# Editing a nanobody against Cmr5

The target is the CRISPR type III-B/RAMP module-associated protein Cmr5, from Chloroflexota.

Target sequence: MNPEHNLDYLAAQHAQAIVQSLKADPKKAENTLTKTLGVLQENGVYACFLYLYAREGETGESIVAKMLELFKSLQFPETPNASKKDEVLKYVAEKITADPPRLLLAKEALEQMLIYARYSAKAAQ

Starting nanobody, numbered sequentially: QVQLQESGGGLVQAGGSLRLSCAASGNDFINLNMGWYRQAPGKERELVASIFVGGLTNYADSVKGRFTISRDNAKNTVYLQMNSLKPEDTAVYYCAAILLSEIRRRPPDDVGFSYWGQGTQVTVSS

This is the structural model for those sequences.
């Protein structure tokens, strides 16, 4: 798979999955995605996962599930189940943030995914 | 840098079908979100259908169940299959596209497109 297809395409593909999973309320999806993107940009990857679990309930868990699927598509180490909050946060700390090259790729991929998902959620209204 | 060319328009009886095609130039087709708009005389251009990278589709309420948008990444082409056509579907149909990279630069509330075709006429007679 060429580099262009790995990042932009995978990010857009998983963004589509987020929006599909939240299609019952596209406006709420857009608001959650906007806030999540802000946390990612200002505070980084770990803070983004923590925010989703702490403040976004079932919607946040659905988004975490798709973020972990994106990591799997990027061939990151085996991801835990999104329902296991403590395991996911430990995974992010130990397998993502502690590995600078992977952290940089994760931040870029998640940022692109969230931007595309916000666009798609708005377009669905 | 993206050029779009529509084809497949024409005259058809009510209840009939047409398939519109939109060929995109360039080597970044897989990263295009694409859509079809139409404009009837004296009316504003309106979105008919869109298809996002990865296959997510949206449809205007007026065409749901009758029209299907699809894409063929190997042929750099998007299609609009129009079934059960009505006189109200008479319009010039335009293909539109935006690159994923361009979406990253847009304001959050701007879900429009950057590139447009010349249009193809669809006329549905009673």
């Amino acid at each position: 798979m060429n580099p262009e297809h790995n990042l932009d395409y995978l990010a857009a593909q998983h963004a589509q999955a987020i929006v599909q999973s939240l299609k019952a309320d596209p406006k709420k999806a857009e608001n959650t995605l906007t806030k999540t993107l802000g946390v990612l940009q200002e505070n980084g990857v770990y803070a983004c996962f923590l925010y989703l679990y702490a403040r976004e309930g079932e919607t946040g868990e659905s988004i975490v599930a798709k973020m972990l699927e994106l990591f799997k598509s990027l061939q990151f180490p085996e991801t835990p189940n999104a329902s296991k909050k403590d395991e996911v946060l430990k995974y992010v700390a130990e397998k993502i943030t502690a590995d600078p090259p992977r952290l940089l790729l994760a931040k870029e991929a998640l940022e692109q995914m969230l931007i595309y998902a916000r666009y798609s959620a708005k377009a669905a209204q | 840098q993206v050029q779009l060319q529509e084809s497949g328009g024409g005259l058809v009886q009510a209840g009939g079908s047409l398939r519109l095609s939109c060929a995109a130039s360039g080597n970044d087709f897989i990263n295009l979100n694409m859509g079809w708009y139409r404009q009837a005389p004296g009316k504003e251009r309106e979105l008919v259908a869109s298809i996002f990278v990865g296959g997510l589709t949206n449809y205007a309420d007026s065409v749901k169940g009758r029209f299907t948008i699809s894409r063929d990444n190997a042929k750099n082409t998007v299609y609009l299959q129009m079934n059960s056509l009505k006189p109200e579907d008479t319009a010039v149909y335009y293909c539109a596209a935006i690159l994923l990279s361009e979406i990253r630069r847009r304001p959050p509330d701007d879900v429009g497109f950057s590139y447009w075709g010349q249009g193809t006429q669809v006329t549905v007679s009673s």

All structures here are predicted, and every verdict on binding is computed from them rather than measured.

## Design 1: leucine in place of Phe52, isoleucine in place of Leu100

What do these edits to the nanobody's CDR2 and CDR3 do?

Prediction: Computed binding goes down. Leu52 keeps target Ser120 and gains Gln16 but loses Tyr119 and Ala123, while Ile100 loses target Ala12. Either loss could matter. The starting design remains the baseline.

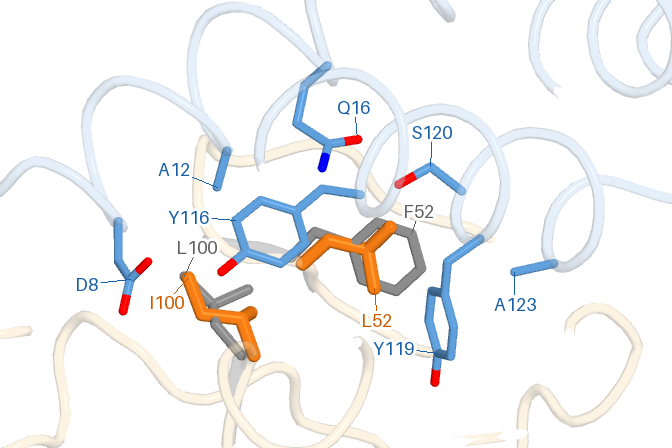
Leu52 and Ile100 near target Ala12, Gln16 and Tyr119, with old side chains gray, new ones orange and target residues blue. In every panel, a dashed line is a polar contact in that particular model; only those that persist from model to model count as bonds in the text.

## Design 2: tyrosine in place of Asp110

How does an aromatic ring fare at this CDR3 position?

Prediction: It is expected to enhance affinity and joins the baseline. Both side chains only graze target Tyr119, and binder Val111 stops packing there, so the contacts do not explain the gain.

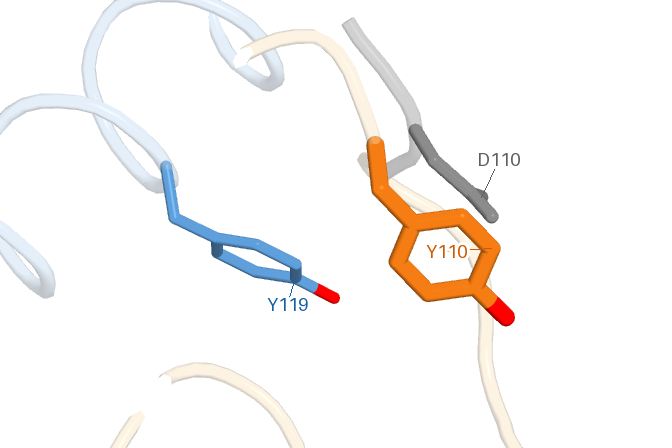
Tyrosine in place of Asp110, beside target Tyr119.

## Design 3: arginine in place of Ile30

Does a positive charge suit CDR1?

Prediction: The edit is predicted to be harmless but no improvement, so the baseline stands. Arginine's long side chain preserves isoleucine's packing against target Tyr9 and also reaches Met1.

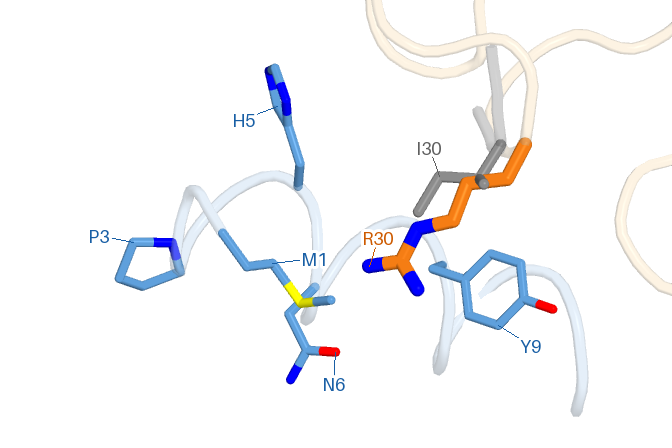
Arginine in place of Ile30, near target Met1 and Tyr9.

## Design 4: isoleucine in place of Val53, valine in place of Arg104

What follows when one side chain grows and another shrinks?

Prediction: The pair is predicted to destabilize the complex severely, leaving no reliable pose. In the baseline, Val53 rests on target Tyr9 and Ala12. Arg104 forms a salt bridge with target Asp8, hydrogen-bonds to Tyr116 and packs against Gln112, Ile115 and Tyr116. Valine lacks that charge and reach, a plausible cause, though neither edit is tested alone.

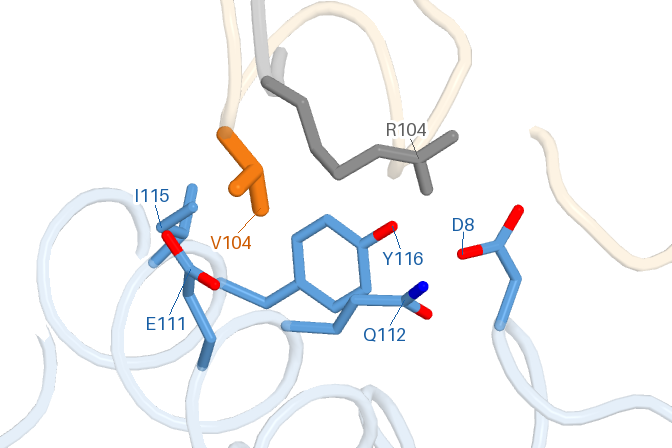
Valine in place of Arg104, laid onto the earlier pose near target Asp8 and Tyr116.

## Design 5: arginine in place of Ile30, leucine in place of Phe52, valine in place of Ile98

How does one edit in each CDR work out?

Prediction: Computed binding goes down sharply, and the placement becomes uncertain. Ile30 packed against target Tyr9, Phe52 covered Tyr119, Ser120 and Ala123, and Ile98 only brushed Tyr119. Arg30 alone is tolerated, which suggests the other edits or the combination.

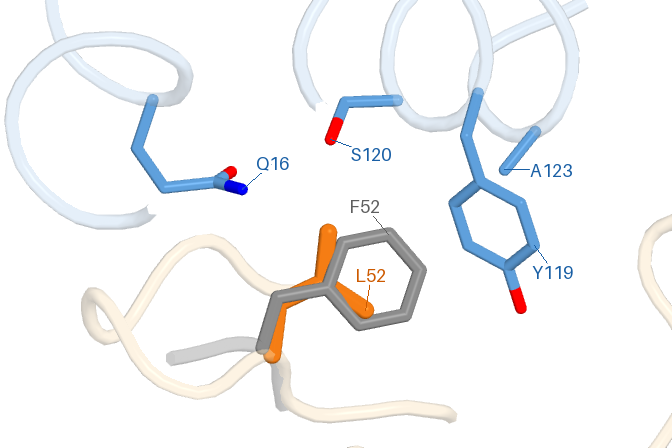
Leucine in place of Phe52, with target Gln16, Tyr119, Ser120 and Ala123.

## Design 6: tyrosine in place of Gly54

What does a ring do here in CDR2?

Prediction: It is predicted to be very harmful. Glycine lightly touched target Gln13 and Gln16. Tyrosine packs against Tyr9 and Gln13 and hydrogen-bonds to Tyr9 and Gln16, but binder Phe52 loses target Tyr119, Ser120 and Ala123. The bulk apparently shifts the loop, so new contacts come at the expense of established ones.

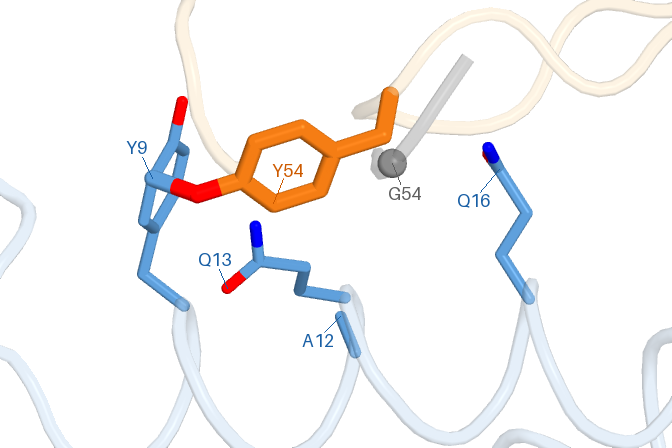
Tyrosine in place of Gly54, near target Tyr9, Gln13 and Gln16.

## Design 7: leucine in place of Asp28, arginine in place of Ile30

How do these CDR1 edits behave together?

Prediction: They are predicted to stabilize the complex, giving a new baseline. Asp28 had no steady partner, whereas Leu28 packs against target His5. Arg30 retains target Tyr9, reaches Met1 and hydrogen-bonds to Asn6, while binder Asn31 bonds to the His5 backbone. Since Arg30 alone is neutral, leucine appears to make the difference, perhaps by holding CDR1 against the target's N-terminal end.

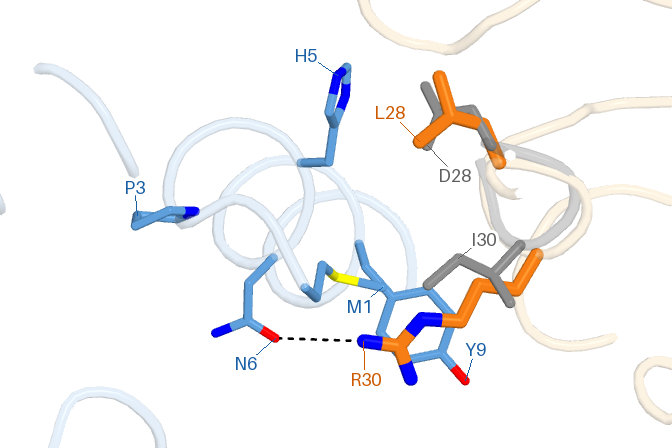
Leu28 and Arg30 near target Met1, His5, Asn6 and Tyr9.

## Design 8: isoleucine in place of Arg30, leucine in place of Asn31, proline in place of Val53

What comes of these nonpolar replacements in CDR1 and CDR2?

Prediction: They are expected to reduce affinity greatly. Ile30 trades its predecessor's contacts for target Pro3. Leu31 and Pro53 pack against target Tyr9, but the hydrogen bonds to His5 and Asn6 vanish, as does packing on Ala12. Binder Leu28 also leaves His5, suggesting that CDR1 has slipped.

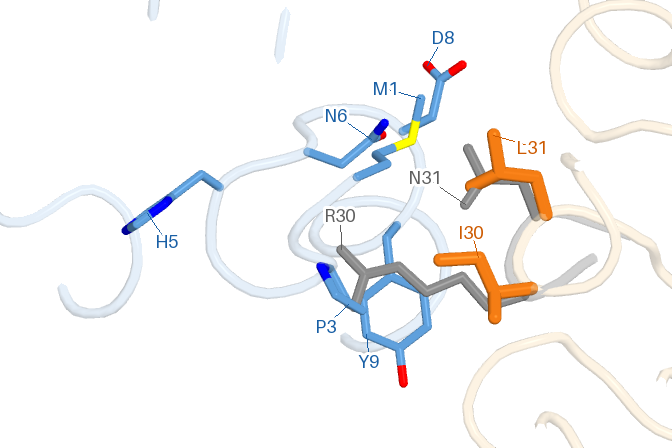
Ile30 and Leu31 near target Pro3, His5, Asn6 and Tyr9.

## Design 9: leucine in place of Phe52, valine in place of Ile98, aspartate in place of Ser114

What happens with two smaller side chains and an added acid?

Prediction: Computed binding holds level, and the baseline stays. Leu52 again exchanges target Tyr119 and Ala123 for Gln16, while binder Tyr110 and Val111 now pack against Tyr119, possibly compensating. In CDR3, position 98 still just grazes Tyr119 and position 114 still has no steady partner.

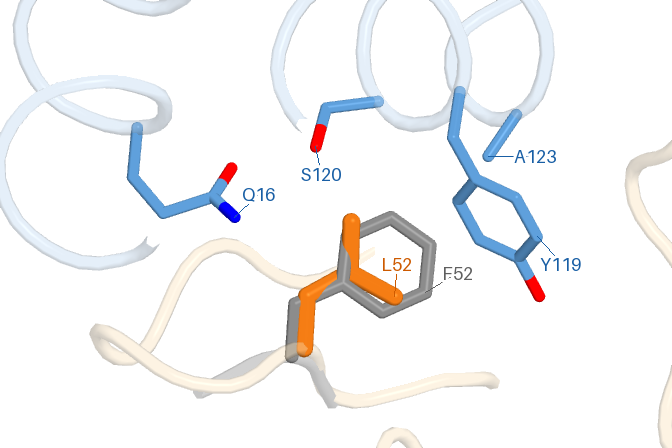
Leucine in place of Phe52, near target Gln16 and Ser120.

## Design 10: tyrosine in place of Leu32, leucine in place of Phe52, valine in place of Ile98

How do the same two smaller side chains fare alongside a CDR1 ring?

Prediction: The trio is predicted to be helpful and becomes the baseline. Leu52, Val98, Tyr110 and Val111 sit much as in design 9, and binder Val53 takes over Gly54's backbone hydrogen bond to target Gln16. Neither leucine nor tyrosine at 32 makes a steady target contact. Tyr32 might support the loops, but the contacts leave the gain unexplained.

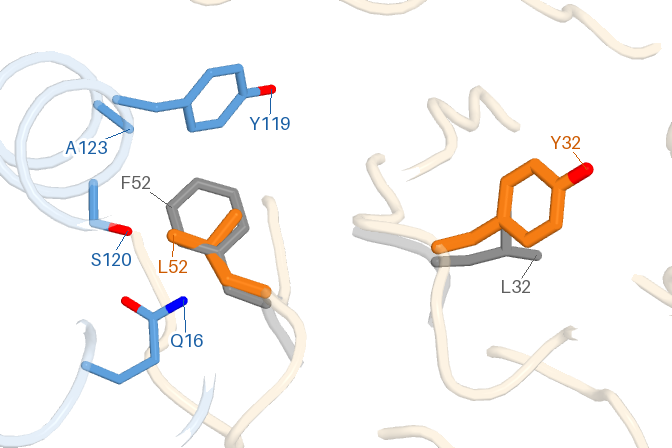
Leu52 and Tyr32, with target Gln16 and Ser120.

## Design 11: aspartate in place of Leu28

What does restoring this CDR1 residue do?

Prediction: Computed binding goes down steeply. Packing against target His5 disappears, along with binder Asn31's hydrogen bond to it and Arg30's contact with target Met1. This single edit supports the idea that a nonpolar side chain here steadies its neighbors.

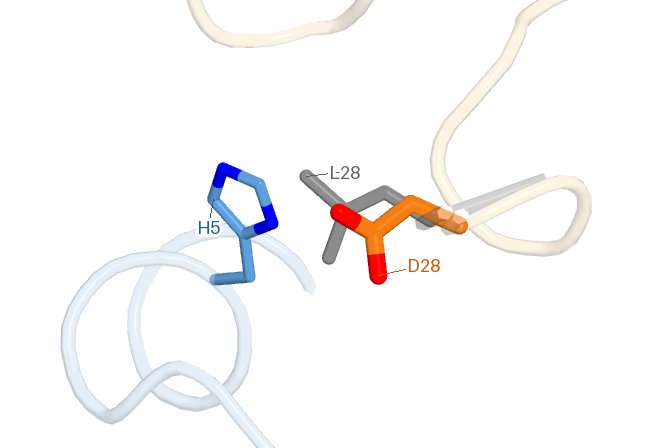
Aspartate in place of Leu28, with target His5.

## Design 12: glutamine in place of Gly54

Does a flexible polar side chain fit here?

Prediction: It is predicted to destabilize the complex strongly, and no dependable pose emerges. Glycine only skimmed target Gln13 and Gln16. Since tyrosine also fares poorly, CDR2 probably needs glycine's small size or backbone freedom.

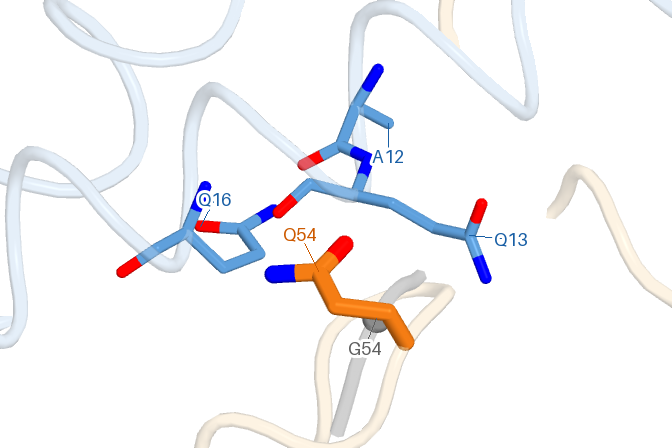
Glutamine in place of Gly54, laid onto the earlier pose near target Gln13 and Gln16.

## Design 13: glutamine in place of Leu100, lysine in place of Tyr110, tyrosine in place of Phe113

How does a more polar CDR3 perform?

Prediction: A large drop in affinity is expected, with the pose unresolved. Leu100 packed against target Asp8, Ala12 and Tyr116, Tyr110 lay against Tyr119, and Phe113 brushed it. Polar groups may suit this packing poorly, but blame cannot be apportioned.

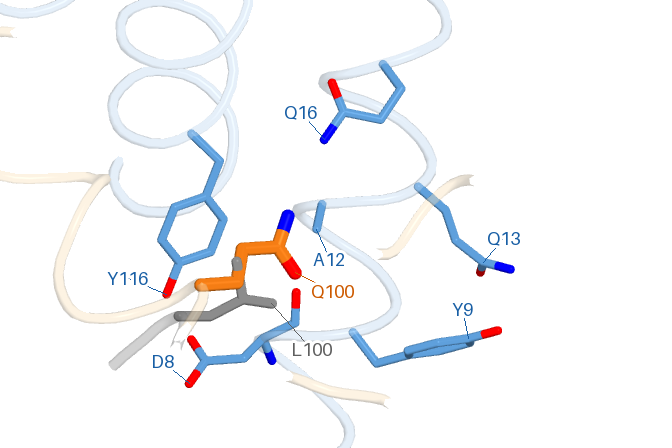
Glutamine in place of Leu100, laid onto the earlier pose near target Asp8, Ala12 and Tyr116.

## Design 14: aspartate in place of Leu28, alanine in place of Ser101, proline in place of Val111

What results from these CDR1 and CDR3 edits?

Prediction: They are predicted to be highly harmful, yielding no trustworthy pose. Losing Leu28's contact with target His5 is already costly alone. Ser101 lay at the interface's margin, while Val111 packed against target Tyr119, Lys122 and Ala123. Proline might disturb its backbone hydrogen bond to Tyr119, though that remains untested.

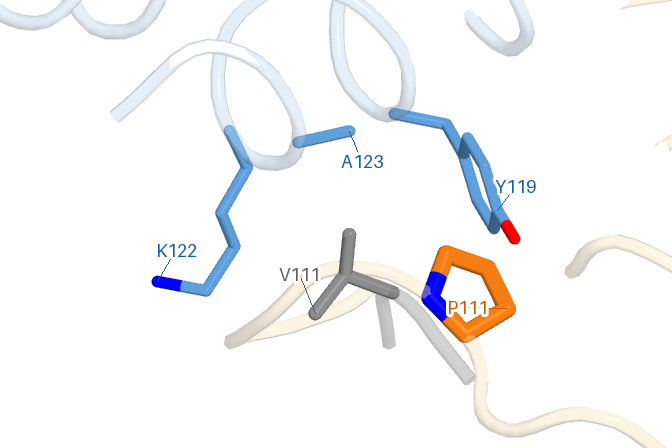
Proline in place of Val111, laid onto the earlier pose near target Tyr119, Lys122 and Ala123.

## Design 15: isoleucine in place of Phe113

What if a branched side chain replaces this CDR3 ring?

Prediction: Computed binding goes down dramatically, and the binder cannot be placed with confidence. Phe113 scarcely touched target Tyr119, so direct contact explains little. The ring may instead support CDR3's shape.

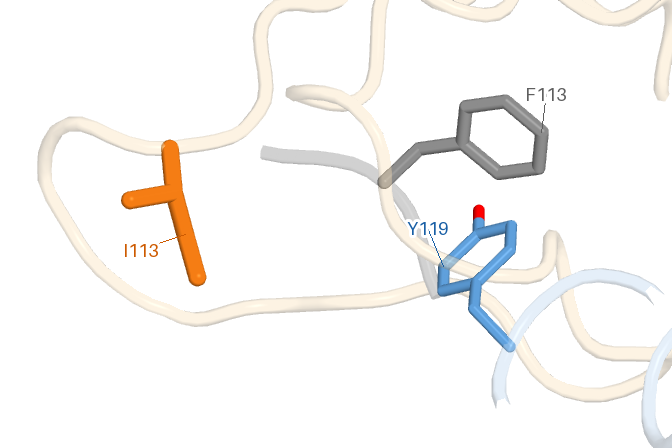
Isoleucine in place of Phe113, laid onto the earlier pose near target Tyr119.

## What the predictions favor

Design 10 is the best overall, with a confidently modelled interface and far better predicted binding than the start. It carries Leu28, Arg30, Tyr32, Leu52, Val98 and Tyr110.

Final sequence: QVQLQESGGGLVQAGGSLRLSCAASGNLFRNYNMGWYRQAPGKERELVASILVGGLTNYADSVKGRFTISRDNAKNTVYLQMNSLKPEDTAVYYCAAVLLSEIRRRPPDYVGFSYWGQGTQVTVSS

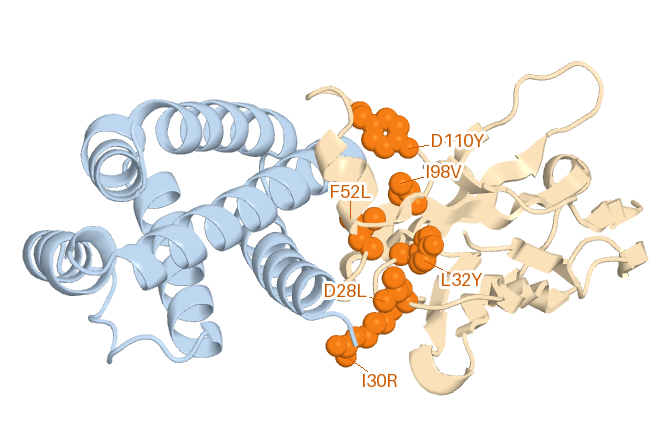
The final complex, with the target pale blue, the binder pale orange and side chains that differ from the start as orange spheres.

In CDR1, the predictions favor nonpolar Leu28 against target His5, with polar Arg30 and Asn31 hydrogen-bonding nearby. In CDR2, they favor Val53 against target Tyr9 and Ala12, followed by glycine at 54. Leucine at 52 is tolerated only in some combinations.

In CDR3, the favored design sets hydrophobic Leu100, Ile103, Tyr110 and Val111 around target Tyr116 and Tyr119, and positively charged Arg104 against target Glu4 and Asp8. Of these, only Tyr110 is tested alone.

The clearest things to avoid are aspartate at 28, larger residues at 54 and isoleucine at 113. The last two warn that a residue with little target contact is not necessarily free to change.